Designing a minibinder against a Paenibacillus DUF2642 protein

Our target is a DUF2642 domain-containing protein from Paenibacillus.

Target sequence: MNSNQMFNYNVNQPFPHPPTSHHVVVHPVDPYVVETLKSMIGKYVVLETTRGRIDGCVVDSKPDHVILDVYGKKFFVRISEIVWIMPN

Starting binder sequence: SYIVFEVKRIERISRNVFKVFMLSKEGNRAIVTVSRRERRILEDRFVDPQGRPIGISNPDSVASQLVDIINQ

Computed backbone of the complex, before any changes:
């Protein structure tokens, strides 16, 4: 029960603890951000990420990442890592 | 806006790496691999009820919440 099996359905938790922390609050990426990135498809942008800057042409934007073409190479950038976007 | 996920299952991959399965009441599903030592998401897949990907904007918070649950 103290292992993951111990939260188990065949016996209600043998030594239950308060279920005070079994929920996780998740914030989805704002759909407006995704649409803004899609509006830039085919345009050159500068992205500041948490790990540095990357410049490229926007190829596509999915709900969780944007795809840039940087000198013929595709970079898949997670939207959660984007700090700001500068269109050219 | 936010989505509240219920943790349904936790699999221990190693001493400090856990795979966590979650479900929201709306039918969103998630699988998150987290490092307890680094308090960081290693991999994640969040999807809506139709299986379409959901991007998340608070990954560090999600990692911290999961590590706190794992350490209980």
């Amino acid at each position: 029960m103290n292992s993951n099996q111990m939260f188990n359905y065949n016996v209600n938790q043998p030594f239950p603890h308060p279920p005070t922390s079994h929920h996780v609050v998740v914030h989805p990426v704002d759909p407006y951000v995704v649409e803004t990135l899609k509006s830039m498809i085919g345009k050159y942008v500068v992205l500041e990420t948490t790990r540095g800057r990357i410049d490229g042409c926007v190829v596509d934007s999915k709900p969780d990442h944007v795809i840039l073409d940087v000198y013929g190479k595709k970079f898949f950038v997670r939207i959660s890592e984007i700090v700001w976007i500068m269109p050219n | 806006s936010y989505i509240v996920f219920e943790v349904k299952r936790i699999e221990r991959i190693s001493r400090n790496v856990f795979k966590v399965f979650m479900l929201s009441k709306e039918g969103n599903r998630a699988i998150v691999t987290v490092s307890r030592r680094e308090r960081r998401i290693l991999e994640d897949r969040f999807v809506d009820p139709q299986g379409r990907p959901i991007g998340i904007s608070n990954p560090d918070s999600v990692a911290s919440q999961l590590v706190d649950i794992i350490n209980q």

Every structure and outcome here is a computed prediction, not a laboratory measurement.

Round 1. We begin with two replacements in the binder, Y2R/L66I. Tyr2, in the opening loop, rests on the target's Val25, and Leu66, in the helix, on its Val24. The result is a better predicted binder and becomes the template, the design we build on. Both new residues keep their old partners, so the contacts don't explain the gain or tell us which replacement matters.

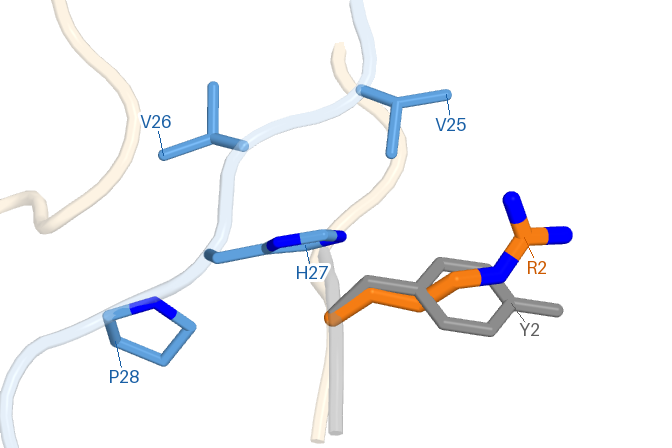
Y2R beside target Val25 and His27, with the old binder laid onto the new pose; the old side chain is gray, the new one orange and target residues blue. Only one of the repeated predictions is pictured each time, with dashes for its possible hydrogen bonds; the description keeps to bonds found in a majority of the models.

Round 2. Next comes S1K/K8Y. Ser1, at the binder's tip, grazes target His27 and Pro28, while Lys8, in the first strand, grazes target Phe15. This is a poorer predicted binder, so we keep the template. Lys1 forms a salt bridge with target Asp30, but Tyr8 finds no lasting partner and the binder shifts. A new charge pair evidently guarantees nothing.

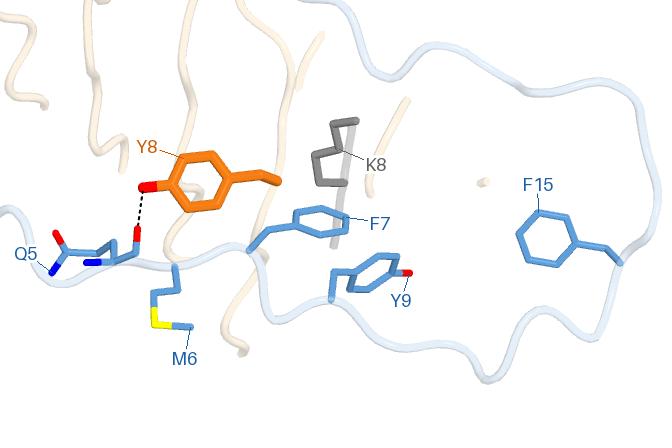
K8Y, with target Met6, Phe7 and Phe15.

Round 3. Now take F46M/V62E. Phe46, in the fourth strand, lies against target Val26, and Val62, in the helix, against target Val24 and Val26. We get a poorer predicted binder. Both new residues touch Val26, though Glu62 misses Val24. Placing a charge beside nonpolar valines is probably costly, and losing the aromatic ring may be too.

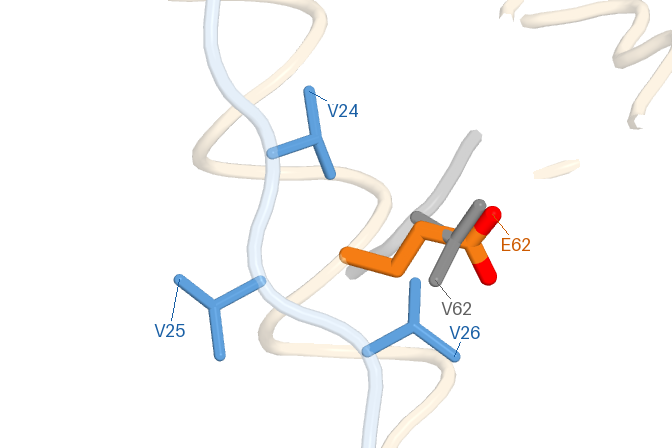
V62E, with target Val24, Val25 and Val26.

Round 4. Here we try N58L/D60W. Asn58, in the loop before the helix, hydrogen-bonds to the target backbone at Val25 and His27 and leans on Val26 and His27. Asp60, in the helix, has no regular partner. The variant is a poorer predicted binder. Leu58 only brushes target Arg78, Ser80 and Glu81, Trp60 adds no contact, and binder Phe46, Ile54 and Ser57 lose interactions. Leucine's side chain cannot hydrogen-bond, which likely loosens the loop.

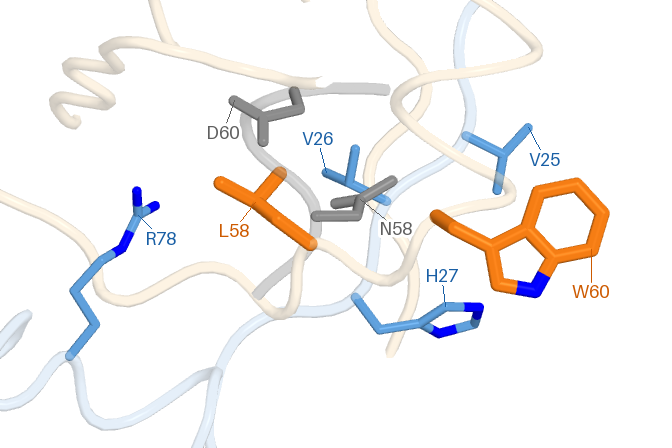
N58L/D60W, with target Val25, Val26, His27 and Arg78.

Round 5. Consider E6K/F21W/G55Y. Glu6, in the first strand, skims target His22 and His23; Phe21, in the second, makes no steady contact; and loop residue Gly55 pairs its backbone with target Val29. Together they give a poorer predicted binder. Tyr55 keeps the backbone bond, touches target Val29, Pro31, Val34 and Pro63, and hydrogen-bonds to Glu35, while the other two gain nothing. But the binder moves, and its Val62 leaves target Val24. Accommodating the ring may disturb the wider fit.

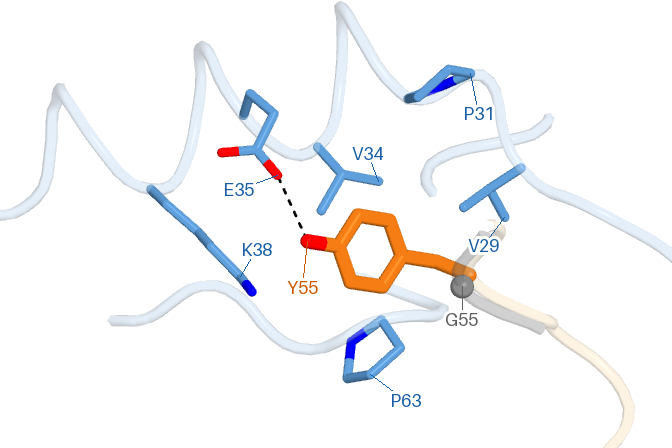
G55Y near target Val29, Pro31, Val34, Glu35 and Pro63, with the old binder laid onto the new pose.

Round 6. We turn to F5Y/V62W. Phe5, in the first strand, shares a backbone bond with target Val24 and covers Val26, and binder Val62 touches both valines. This makes a poorer predicted binder. Tyr5 preserves its contacts and Trp62 still meets Val26, but the binder shifts: Ile54 leaves target Pro28, and Asn58 releases target Val25 and Val26. Tryptophan's bulk is a plausible cause.

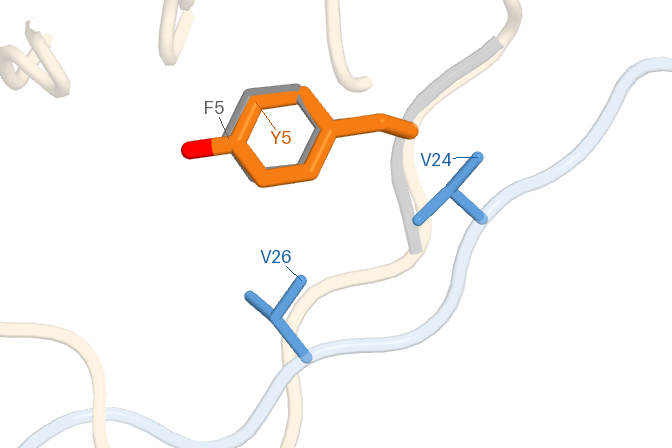
F5Y near target Val24 and Val26, with the old binder laid onto the new pose.

Round 7. Our replacements are G55I/D60Y/Q65Y. Gly55 bonds to target Val29, and Asp60 has no partner. Gln65, in the helix, lies against target Val24 and Val25 and hydrogen-bonds to the latter's backbone. The outcome is a far poorer predicted binder, with no reliable placement on the target. Crowding the loop or losing glutamine's bond could be responsible.

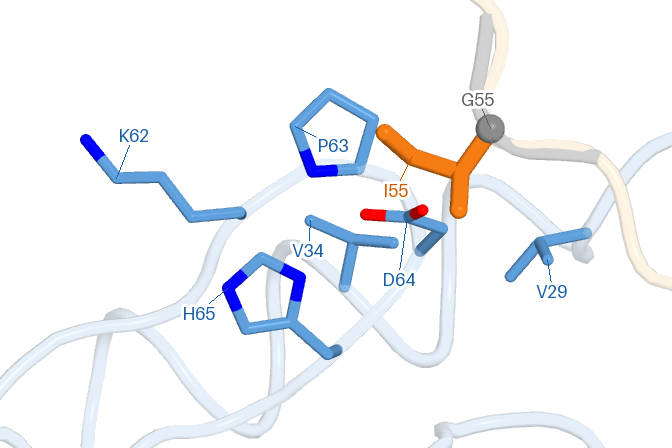
G55I near target Val29, Val34 and Pro63, with the variant laid onto the template's pose.

Round 8. Both parts of P59F/V62F sit in the helix, where Pro59 grazes target Arg78 and Val62 meets target Val24 and Val26. This is a much poorer predicted binder, and its position is too uncertain to read contacts from. Two large rings may simply not fit where compact residues sat.

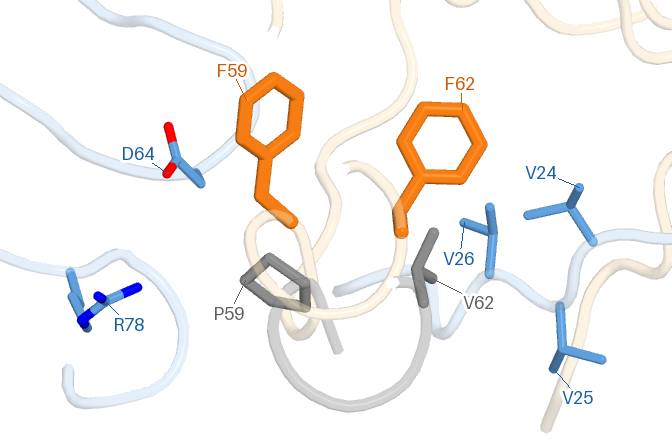
P59F/V62F, with target Val24, Val26, Asp64 and Arg78.

Round 9. Next is R2W/M22Q/D60Y. Arg2 rests on target Val25, Met22 in the second strand rests on target Val24, and Asp60 is unengaged. We obtain a far poorer predicted binder with no dependable pose. Polar glutamine may cover Val24 less well than methionine, though the two new aromatics could also contribute.

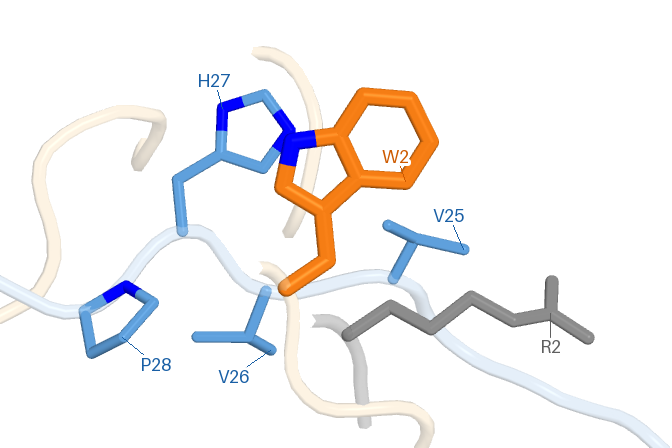
R2W, with target Val25, Val26, His27 and Pro28.

Round 10. Now try F21N/G55D. Phe21 has no lasting target contact, while Gly55 makes its backbone bond to target Val29. The pair yields a much poorer predicted binder that cannot be placed with confidence. Position 55 may need glycine's small size and flexibility, and removing a hydrophobic ring at 21 might weaken the binder's own fold.

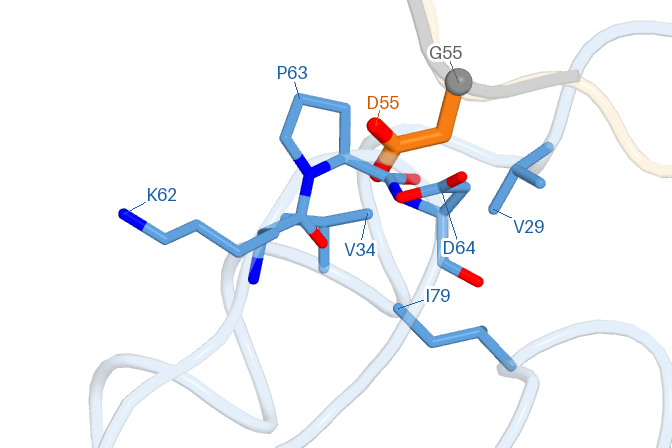
G55D near target Val29, Pro63 and Asp64, with the variant laid onto the template's pose.

Round 11. We move to I3F/L23Y/R29E. Ile3, in the first strand, pairs with the backbone of target Val26 and touches Pro28. Binder Leu23 and Arg29, in the second and third strands, lack steady contacts. This is about as good a predicted binder as the template, which we keep. Phe3 does what isoleucine did, the other two remain unengaged, and Arg2 reaches target His27. Position 3 seems to have room for a larger hydrophobic group.

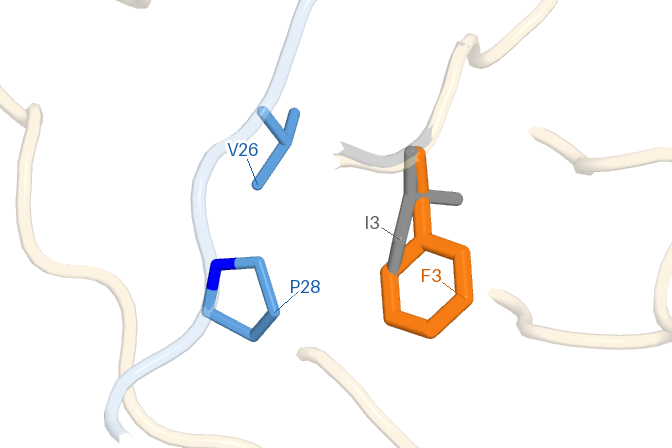
I3F, with target Val26 and Pro28.

Round 12. Take R2H/F21Y/F46P. Arg2 sits against target Val25 and Phe46 against target Val26, with Phe21 uninvolved. The result is a poorer predicted binder. His2 keeps Val25 and Tyr21 stays uninvolved, but Pro46 loses contact; the binder shifts, bringing Ser57 onto target Val29. Proline lacks both the aromatic face and a backbone hydrogen-bond donor, so it probably suits this strand badly.

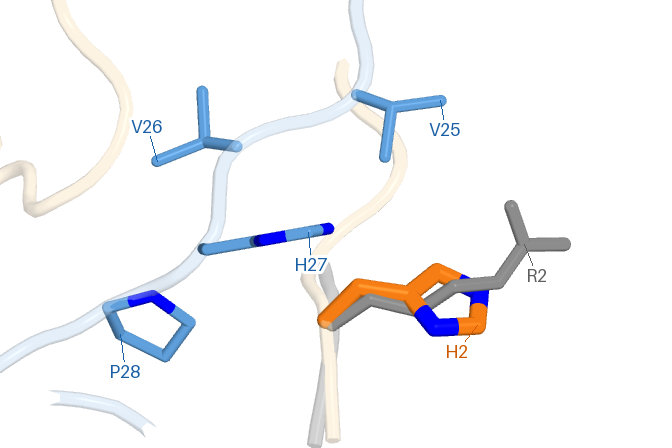
R2H near target Val25 and His27, with the old binder laid onto the new pose.

Round 13. This time we have L23R/G55D/S57E. Leu23 has no target partner, Gly55 bonds to target Val29, and loop residue Ser57 bonds to the backbone of target His27 through both its backbone and its side chain. It is a far poorer predicted binder, without a trustworthy pose. Two acidic groups might crowd the loop or be repelled by nearby target Asp64.

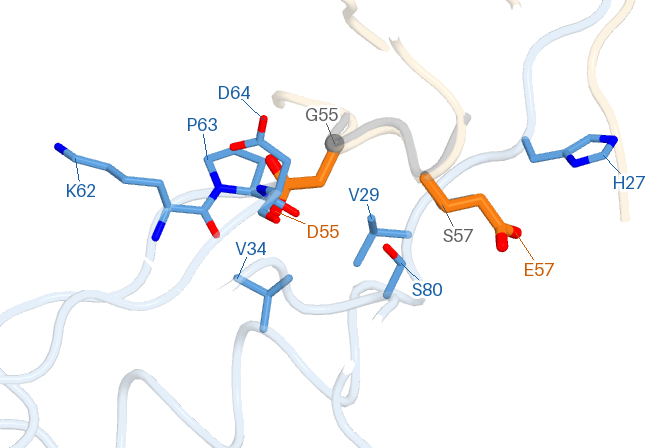
G55D/S57E near target His27, Val29 and Asp64, with the variant laid onto the template's pose.

Round 14. Consider F21M/N58T/I69F. Phe21 makes no steady contact, Asn58 holds the target backbone at Val25 and His27, and Ile69, in the helix, touches target His22. We get a much poorer predicted binder whose placement is unresolved. Threonine probably cannot reproduce asparagine's bonds, which would agree with round 4, but the other replacements may share the cost.

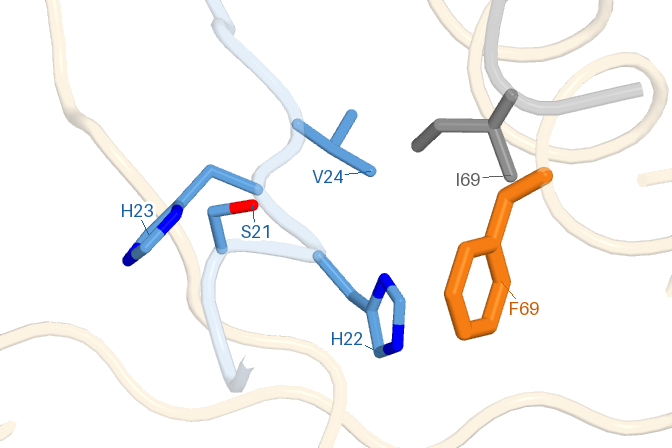
I69F, with target Ser21, His22, His23 and Val24.

Round 15. Next we make E6R/I54A/N58Y. Glu6 skims target His22 and His23, loop residue Ile54 rests on target Pro28, and Asn58 bonds to the target backbone. The variant is a far poorer predicted binder, and no reliable complex emerges. Leucine, threonine and tyrosine at 58 have now all accompanied losses, which points to asparagine's amide, although it has not been replaced alone.

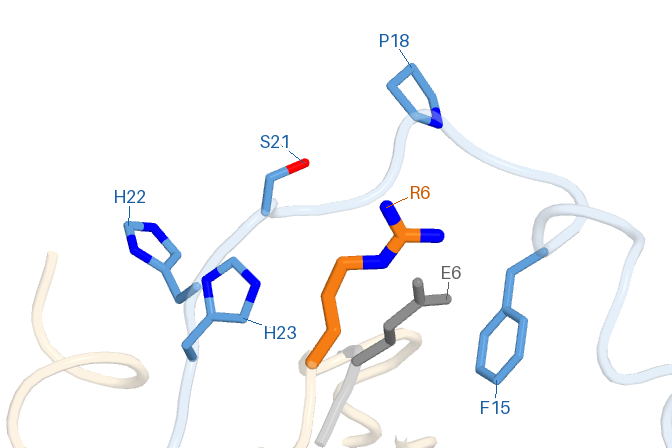
E6R, with target Phe15, Ser21, His22 and His23.

Round 16. Within that loop, we try I54N/S57G. Ile54 touches target Pro28, and Ser57 hydrogen-bonds to target His27. This is a comparable predicted binder, and the template stands. Asn54 only brushes the target from Pro28 to Pro31, while Gly57 keeps the backbone bond. As the binder shifts, Phe46 trades target Val26 for Pro28, and Pro59 meets target Pro63. The two old side chains appear dispensable, perhaps because the new contacts compensate.

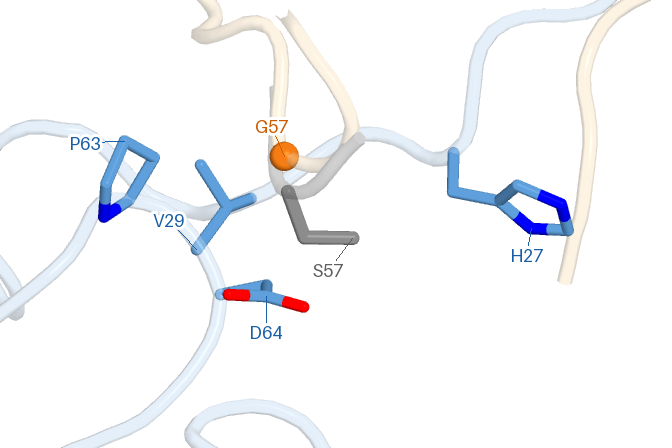
S57G near target His27, Val29 and Pro63, with the old binder laid onto the new pose.

Round 17. Now for R45Y/I56F. Arg45, in the fourth strand, has no regular partner, and loop residue Ile56 lies on target Val26. This is a better predicted binder and becomes the template. Tyr45 stays unengaged and Phe56 stays on Val26, but the binder moves: Ser1 and Arg2 engage target His27, Lys8 meets target Phe7, and Val62 leaves target Val24. The ring may fill the space around Val26 better, though Tyr45 could help indirectly.

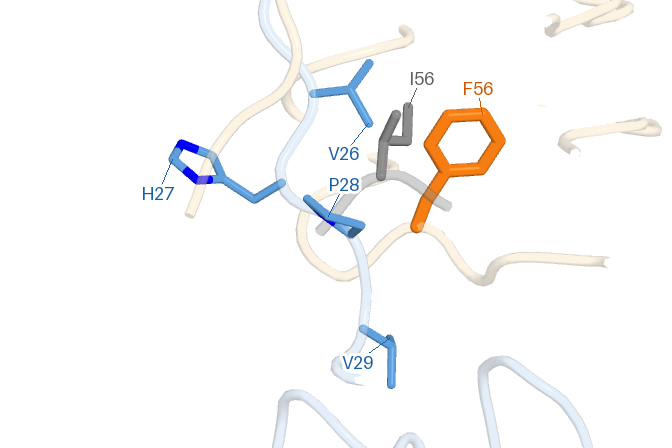
I56F, with target Val26, His27, Pro28 and Val29.

Round 18. Here we try F46Y/D60S/S64N. Phe46 now covers target Val26 and Pro28, while Asp60 and Ser64, both in the helix, lack steady contacts. We get a better predicted binder and carry all three forward. Tyr46 keeps both partners, and Ser60 and Asn64 gain none. Elsewhere, Arg52 meets target Pro31 and Gln72 hydrogen-bonds to target His22, as Lys8 leaves target Phe7. Keeping the ring probably preserves the packing, but the gain cannot be assigned to one replacement.

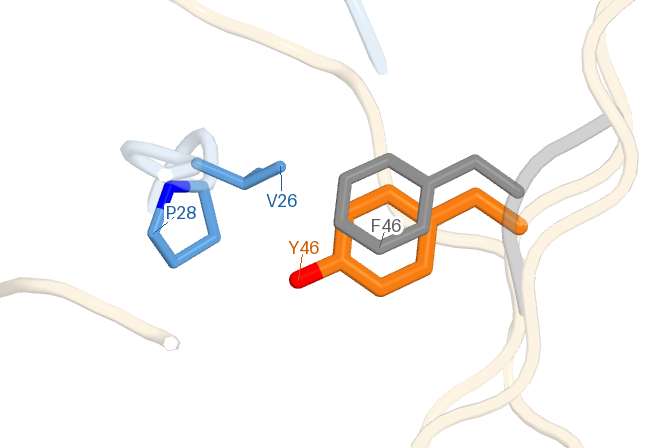
F46Y, with target Val26 and Pro28.

That template is our best design. It carries Y2R/R45Y/F46Y/I56F/D60S/S64N/L66I and is a far better predicted binder than the start, with a confidently modelled interface.

Final binder sequence: SRIVFEVKRIERISRNVFKVFMLSKEGNRAIVTVSRRERRILEDYYVDPQGRPIGFSNPSSVANQIVDIINQ

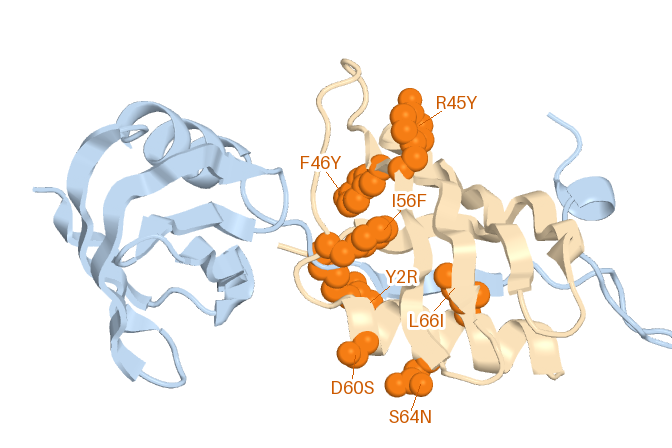
The whole final complex, with the target pale blue, the binder pale orange and side chains that differ from the start as orange spheres.

So what does this target want? The predictions favor a binder that holds its His22 to Val29 stretch by the backbone. Binder Ile3, Phe5 and Val7 pair with target Val26, Val24 and His22, while binder Gly55 and Ser57 pair with target Val29 and His27. The amide side chains of binder Asn58 and Gln65 add further bonds to that backbone.

Around those bonds, the predictions favor nonpolar cover of the appropriate size. Target Val26 is surrounded by aromatic rings at binder positions 5, 46 and 56 and a compact valine at 62. Binder Met22 and Ile66 cover target Val24, and Ile69 covers target His22. There is some latitude in the binder: position 3 accepts phenylalanine, and 54 and 57 together accept asparagine and glycine.

Because replacements always came in groups, the warnings are inferences. The predictions favor keeping the binder's Gly55 and Asn58, avoiding charge or bulk at 62, and retaining an aromatic ring at 46. Above all, they favor preserving the backbone bonds and the close fit around target Val26 over adding contacts at the edges.